# Antibody replacements against ribosomal protein uL29

An arginine projects from a helix of large ribosomal subunit protein uL29 from Archaeoglobus fulgidus, amid charged side chains and exposed leucines. This surface is the target of the antibody Fv described here. All effects on binding, like the structures behind them, come from computational prediction rather than experiment.

Target sequence: MKAVKMKEIREMSREEKLRKLRELELELLKLRTLVRSGGAVENPGRINLIRKDIARLKMALCEEGYRV

Starting design: VH: QVQLVQSGAEVKKPGASVKVSCKASGYTFTERKINWMRQAPGQGLEWMGWIGVRTNYPKYADKFQGRVTFTLDTSISTAYMELSRLRSDDTAVYYCARVDREVNALAYWGQGTLVTVSS VL: DVVMTQSPLSLPVTLGQPASISCRSSQSLLDVYGNNQLHWYLQKPGQSPQLLIYKGSNRASGVPDRFSGSGSGTDFTLKISRVEAEDVGVYYCMQDLKSPPTFGQGTKLEIK

In silico complex, binder last:
């Protein structure tokens, strides 16, 4: 999954931001579950990239008053 | 507490431009986007766009793309909407508004600015 | 664009009687977290819009409890249990889930 650029986030509707946030939260959960059960993460930086994109989306939602 | 105070009414000729100001007080100006709406006489409300104050990044409704510009002067906590190439159907009351954090909806509105476009 | 359709567009009501306004959206306004991003506004004569109900059913601060909102997805209702003279004005529903944000046409409430 590609990193989400700030320009793309600024162009998203509230729905698009919320859908993307949910998608990333679920992907992060899957990756963490895989690591706990002894599986290998294909890209070691992917978890950090997902966490950064979650933070960017939450910041953008906060600016329009959506509390996450 | 939170207040949005707009500039006064304007009368313009077709083809001219108008610039409406919206001065914010009672909060940290950079925290929230400023939304712009308009309402033609006897008509409903229409969203024109918003500007992200922290980012200085505007989004325009497709209908107004190319004719409207949103700008900021953060030193005086003021947002501006400029509409160019005015037509008679641009006669409307123009509003600035801000979302309330607690309710996630546009709760703070300016008093409105009547712009009349007539020959 | 999401079309917001209000019914009725004109609502004459006898003082003290109930009133009901319908808002139908062309697309679901329920977000992935279970919130309806549908809000109700009252514009009294000569005034700016004021928020009445947010997220389908929550009363904004200072709004009397005779106002209530209900519904989900595409169908929403604003009810006034006993209309008072100060309730005169135009009522709008508005969605801000999908871009662009859109308003209903308005319902003009009058005391007959």
């Amino acid at each position: 999954m590609k990193a989400v650029k700030m320009k793309e986030i600024r162009e998203m509707s509230r729905e698009e931001k919320l859908r993307k946030l949910r998608e990333l939260e679920l992907e992060l959960l899957k990756l963490r579950t895989l690591v706990r059960s002894g599986g290998a993460v294909e890209n070691p930086g992917r978890i950090n990239l997902i966490r950064k994109d979650i933070a960017r989306l939450k910041m953008a939602l906060c600016e329009e008053g959506y509390r996450v | 507490q939170v207040q949005l105070v707009q500039s006064g009414a304007e009368v313009k000729k077709p083809g001219a431009s108008v610039k409406v100001s919206c001065k914010a007080s009672g909060y940290t100006f950079t925290e929230r986007k400023i939304n712009w709406m308009r309402q033609a006489p006897g008509q409903g409300l229409e969203w024109m766009g918003w500007i992200g104050v922290r980012t200085n990044y505007p989004k325009y409704a497709d209908k107004f793309q190319g004719r409207v510009t949103f700008t900021l002067d953060t030193s005086i906590s003021t947002a501006y909407m400029e509409l160019s190439r005015l037509r008679s159907d641009d006669t409307a009351v123009y509003y600035c508004a801000r979302v309330d954090r607690e309710v996630n909806a546009l709760a703070y509105w300016g008093q409105g600015t009547l712009v009349t476009v007539s020959s | 664009d999401v079309v917001m359709t209000q019914s009725p567009l004109s609502l004459p009501v006898t003082l003290g009687q109930p009133a009901s306004i319908s808002c139908r959206s062309s697309q679901s306004l329920l977000d992935v977290y279970g919130n309806n991003q549908l809000h109700w506004y009252l514009q009294k004569p000569g005034q700016s819009p004021q928020l009445l109900i947010y997220k389908g059913s929550n009363r904004a601060s200072g709004v009397p409890d005779r106002f209530s909102g209900s519904g989900s997805g595409t169908d929403f209702t604003l009810k006034i249990s006993r209309v008072e003279a100060e309730d005169v004005g135009v009522y709008y529903c508005m969605q801000d889930l999908k871009s662009p944000p859109t308003f209903g046409q308005g319902t003009k409430l009058e005391i007959k």

Numbering is sequential along each chain. Binder residues carry VH or VL, and unprefixed residues belong to the target. At the start, VL meets that arginine, R14, and follows its helix toward E25, while VH covers R10, E11 and the stretch from M59 to R67. Each variant is built on the best design so far and compared with it.

## VL L97S

Serine at this CDR-L3 position is predicted to impair binding. The backbone keeps its hydrogen bond to E15 and adds one to R14, but the leucine's packing against E15 disappears. That packing seems to be worth more than the new bond, and leucine stays.

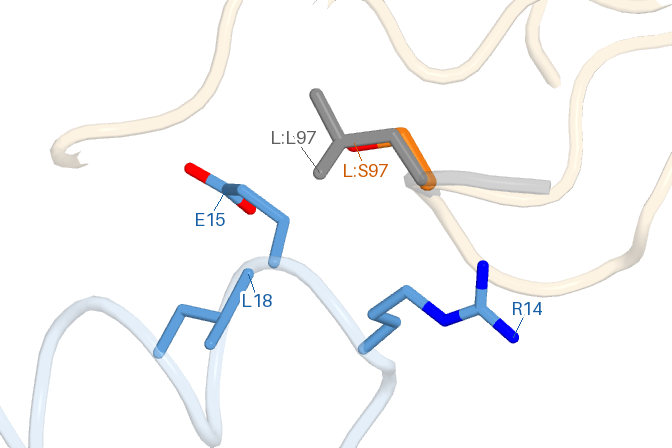
VL L97S beside R14, E15 and L18, with the old side chain gray, the new one orange and target residues blue. Only one of the repeated predictions is pictured each time, with dashes for its possible hydrogen bonds; a bond that most other predictions lack is treated as absent in the text.

## VH T55A and VH E102Y

Together these replacements leave predicted binding about the same, and neither is kept. In CDR-H2, alanine largely withdraws from R10. In CDR-H3, tyrosine gives up the glutamate's salt bridge to R67 and only grazes it. Neither original contact appears essential.

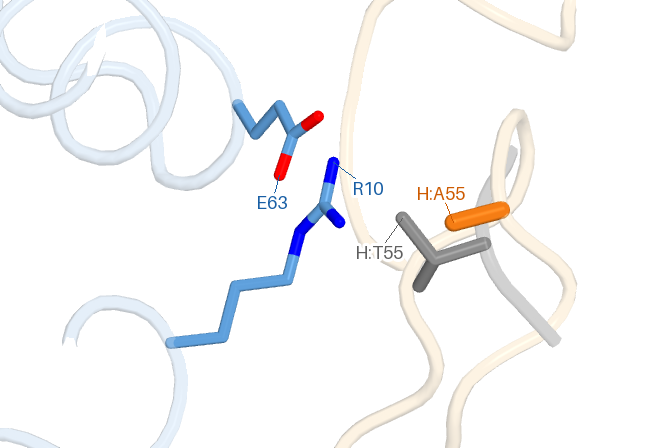
VH T55A with target R10 and E63.

## VH E102D and VL K98N

This pair also makes little difference to predicted binding. The shorter aspartate still reaches R67, whereas the CDR-L3 asparagine loses the lysine's packing and salt bridge with E15. Water may compete well for that charge pair, limiting its value. The starting design stands.

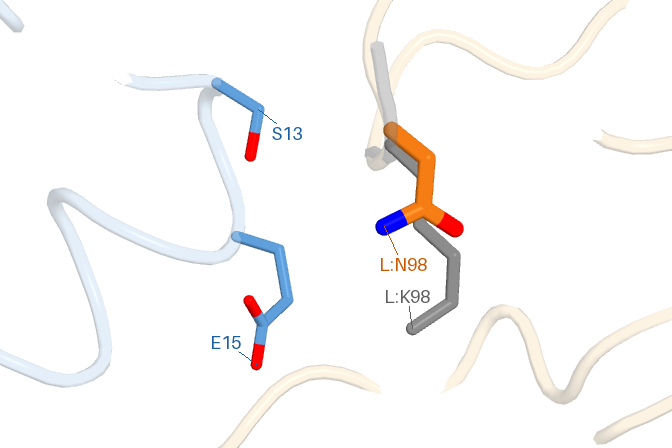
VL K98N with target S13 and E15.

## VL Q37L

Predicted binding is essentially unchanged by leucine at this CDR-L1 position. It still rests against R14 but cannot make the glutamine's hydrogen bond, suggesting that the bond contributes little by itself. Glutamine remains.

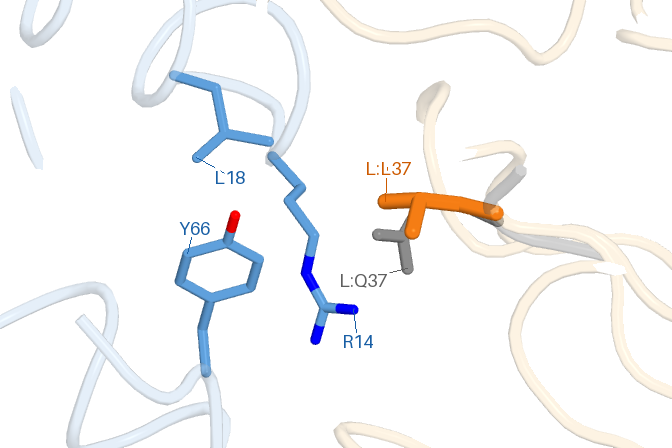
VL Q37L among target R14, L18 and Y66.

## VH E31Q and VH R32Y

These CDR-H1 replacements are predicted to improve binding, and both carry forward. Neither position does more than brush the target near E63, before or after. The new contacts arise in CDR-H3, where VH R101 settles against C62 and G65 and hydrogen-bonds to the C62 backbone. The benefit may therefore be indirect, and it cannot be assigned to either replacement alone.

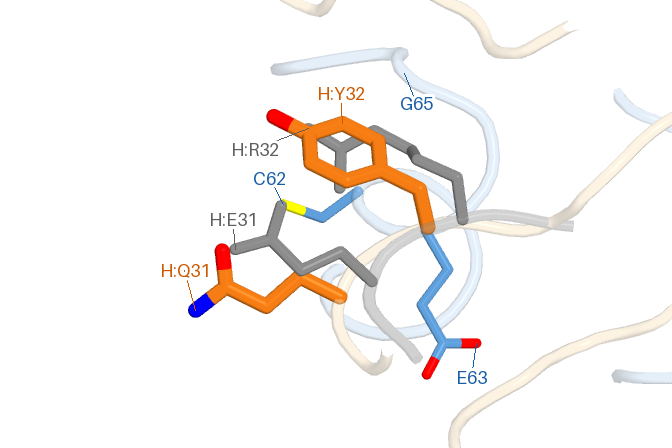
VH E31Q and VH R32Y near target C62, E63 and G65.

## VH R101W and VL Y33W

Tryptophan at both positions is predicted to impair binding, so the variant is dropped. VH W101 preserves the arginine's packing but loses its bond to the C62 backbone. In CDR-L1, VL W33 lies against L18, L21 and R22, without the tyrosine's hydrogen bonds to E25 and the R22 backbone. Larger rings apparently do not compensate for these polar contacts.

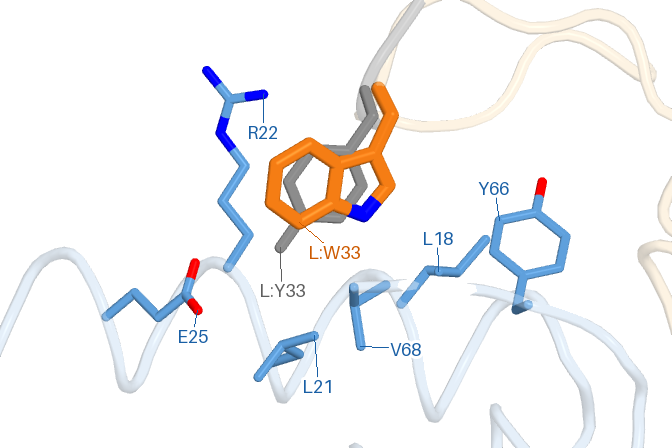
VL Y33W with target L18, L21, R22 and E25.

## VL Q37H

Histidine here is predicted to improve binding and joins the best design so far. Like glutamine, it hydrogen-bonds to R14 and packs against R14 and Y66, so local contacts do not explain the gain. Farther away, VH N104 gains a bond to the R67 backbone, while VH K33 loses both its E64 salt bridge and its proximity to the like-charged K17.

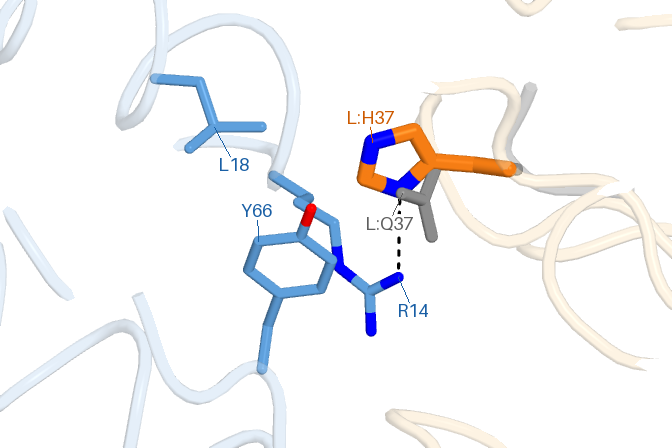
VL Q37H among target R14, L18 and Y66.

## VH R101V and VL Y33W

This combination is predicted to impair binding and is set aside. Valine touches G65 and R67, but its side chain cannot bond to the C62 backbone. Tryptophan again forfeits the tyrosine's bonds to R22 and E25. With both positions changed, their shares of the cost remain unknown.

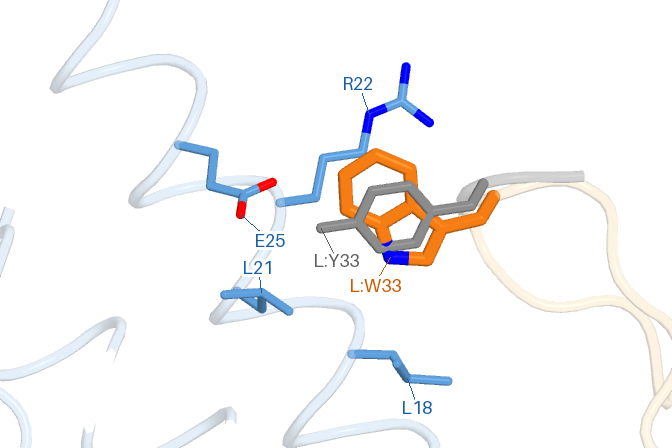
VL Y33W beside target L18, L21, R22 and E25.

## VH E102M and VL D96A

Replacing these acids is predicted to impair binding, and both are retained. Methionine trades the R67 salt bridge for packing, and the CDR-L3 alanine nearly loses touch with R14. Since an earlier variant tolerates losing the R67 bridge, the missing bridge to R14 is the likelier cause, although VH contacts with E11 also disappear.

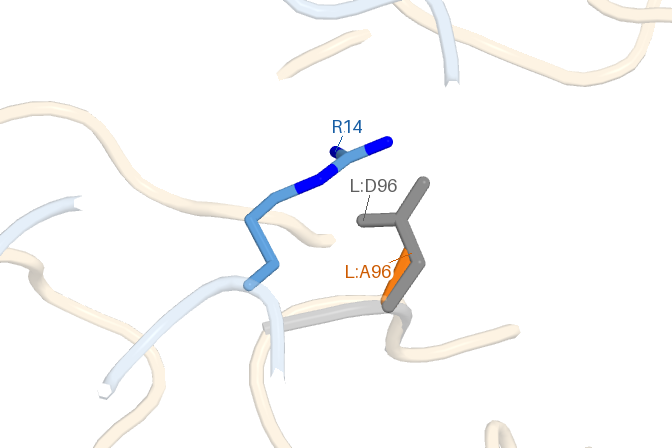
VL D96A facing target R14.

## VH Y57H and VL H37E

The prediction for this pair is impaired binding, so neither carries forward. The CDR-H2 histidine keeps a hydrogen bond to E11, and the glutamate forms a salt bridge with R14 and a hydrogen bond to Y66. These favorable-looking contacts do not explain the result. Partly burying another acid near VL D96 could be costly, and VH K33 again approaches K17.

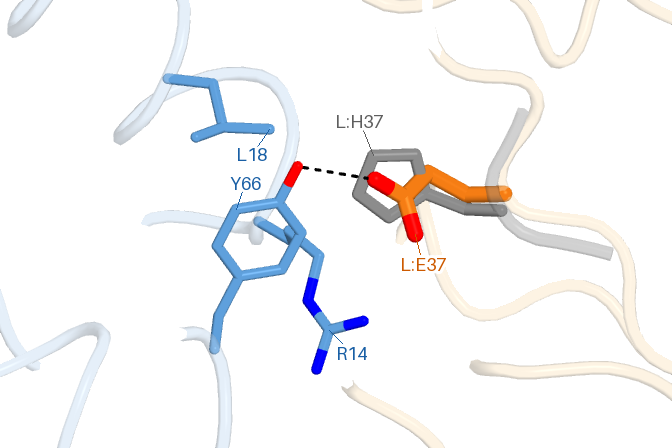
VL H37E among target R14, L18 and Y66.

## VL Y33K

On its own, this replacement is predicted to impair binding severely. Tyrosine lies along L18, R22 and E25, bonding to E25 and the R22 backbone. With lysine, the complex cannot be modelled reliably, so its contacts are unknown. A flexible cation seems a poor substitute for a ring tipped with a hydroxyl, even near E25, and tyrosine stays.

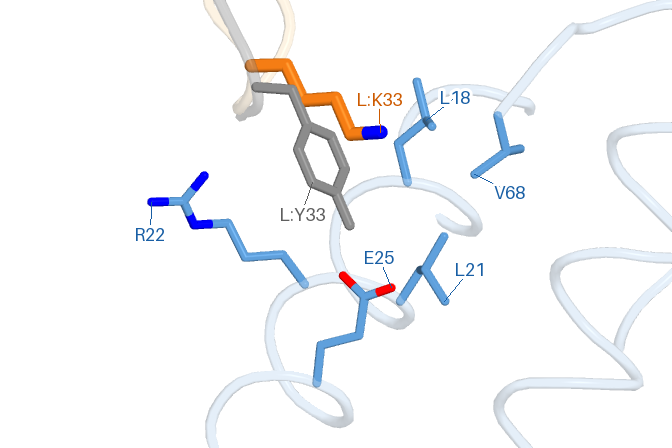
VL Y33K with target L18, L21, R22 and E25.

## VH K33A and VL K98H

Replacing these lysines is predicted to improve binding, and both changes are adopted. As the CDR-H1 side chain shrinks, VH W50 takes over packing against E63 and E64, and VH T55 hydrogen-bonds to E63. VL H98 stays against E15 without a salt bridge, and the bridge from VH K59 to E11 also goes. Alanine may let CDR-H2 fit more closely, though neither replacement is tested alone.

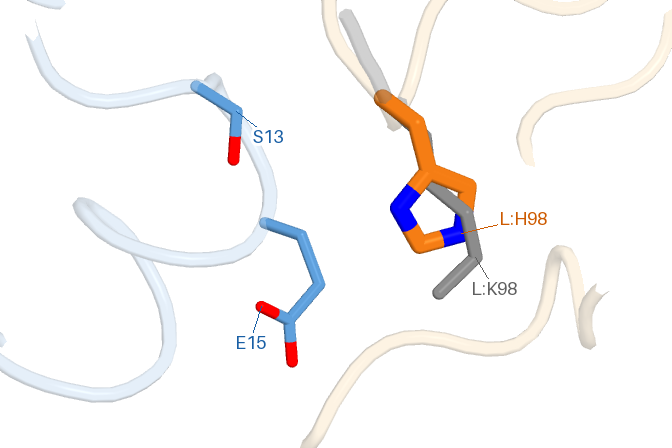
VL K98H with target S13 and E15.

## VH Y57F and VL D31P

This variant is predicted to impair binding greatly and is discarded. Phenylalanine still meets R10 and proline still meets L18, but nearby VL Y33 loses its bonds to R22 and E25. Proline restricts the backbone and may reshape CDR-L1, although a contribution from phenylalanine cannot be excluded.

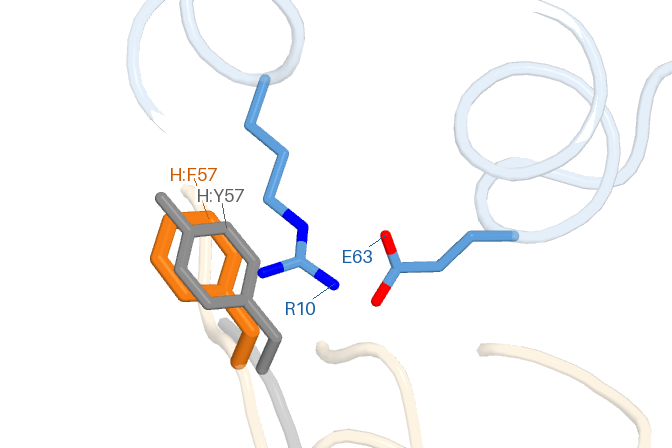
VH Y57F with target R10 and E63.

## VL D96N and VL L97F

Changing these CDR-L3 neighbors is predicted to impair binding, so the originals remain. Phenylalanine reproduces the leucine's contacts with R14 and E15. Asparagine hydrogen-bonds to R14 but loses the aspartate's salt bridge and packing. This again points to the negative charge, without isolating it.

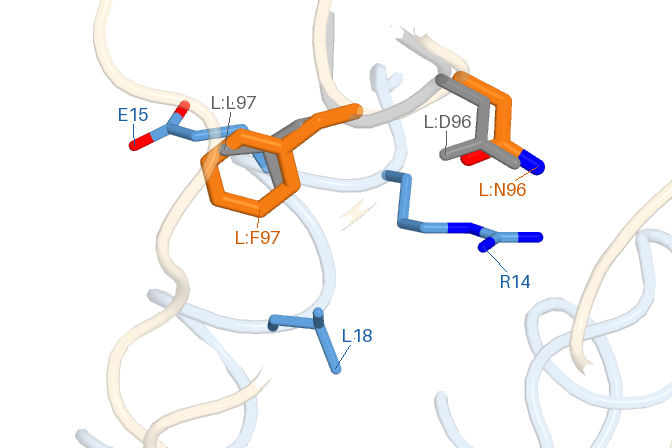
VL D96N and VL L97F beside target R14, E15 and L18.

## VH T55A

Alanine alone leaves predicted binding roughly level and is not adopted. The threonine's hydrogen bond and packing with E63 disappear, as does VH W50's packing on that residue. These contacts appear dispensable, which cautions against crediting them for the earlier gain.

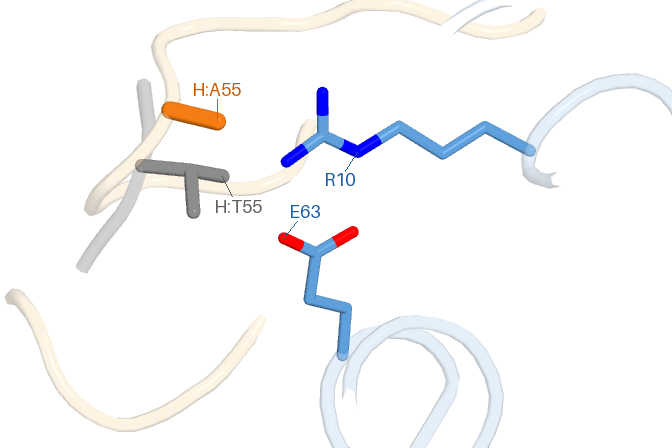
VH T55A near target R10 and E63.

## VL Y33I and VL H37Q

These CDR-L1 replacements are predicted to impair binding sharply, and neither is kept. Isoleucine contacts Y66 in place of the tyrosine's partners L18, R22 and E25. Glutamine still bonds to R14 but no longer packs against it. Losing the hold on the helix probably matters most, compounded by reversing a favorable replacement.

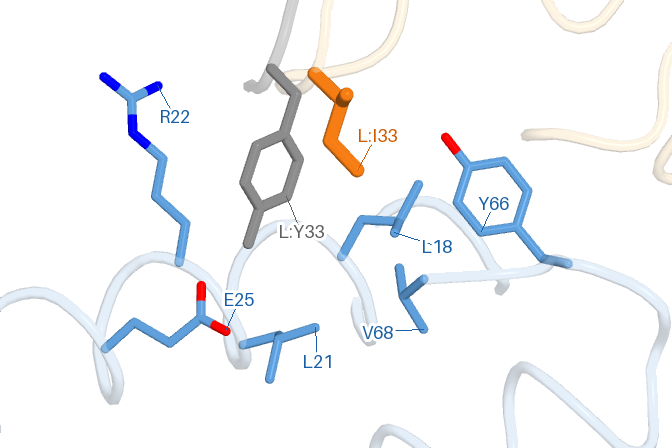
VL Y33I with target L18, R22, E25 and Y66.

## The resulting design and the target's preferences

The best design overall carries VH E31Q, VH R32Y, VH K33A, VL Q37H and VL K98H. Together they are predicted to improve binding greatly over the start, with a confidently modelled interface.

Final design: VH: QVQLVQSGAEVKKPGASVKVSCKASGYTFTQYAINWMRQAPGQGLEWMGWIGVRTNYPKYADKFQGRVTFTLDTSISTAYMELSRLRSDDTAVYYCARVDREVNALAYWGQGTLVTVSS VL: DVVMTQSPLSLPVTLGQPASISCRSSQSLLDVYGNNHLHWYLQKPGQSPQLLIYKGSNRASGVPDRFSGSGSGTDFTLKISRVEAEDVGVYYCMQDLHSPPTFGQGTKLEIK

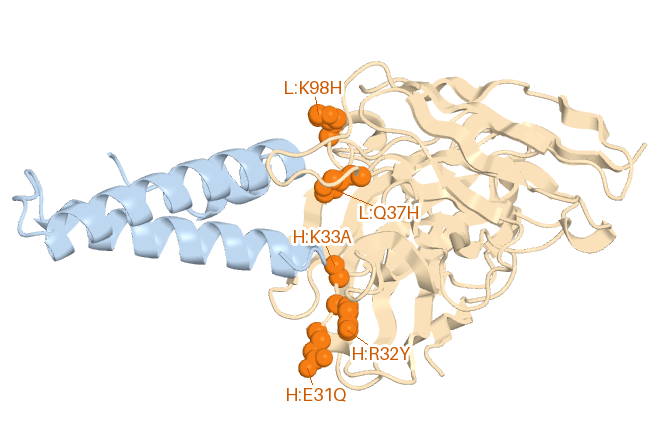
The whole final complex, with the target pale blue, the binder pale orange and side chains that differ from the start as orange spheres.

The predictions favor a firm VL hold on the helix from R14 to E25. Tyrosine at VL 33 supplies a ring against L18 and R22, along with hydrogen bonds to E25 and the R22 backbone. Around R14 and E15, the preferred set is aspartate at VL 96 for charge pairing, histidine at VL 37 and leucine at VL 97 for packing.

On the VH side, they favor arginine at VH 101 reaching the C62 backbone, accompanied by glutamine and tyrosine at VH 31 and 32. A small residue at VH 33 does well in combination with histidine at VL 98. VH 55 and VH 102 seem tolerant, as the salt bridge to R67 appears optional. The changes to avoid are replacing VL Y33, shrinking VL L97 to serine and, judging from paired variants, neutralizing VL D96 or placing proline at VL 31 or an acid at VL 37.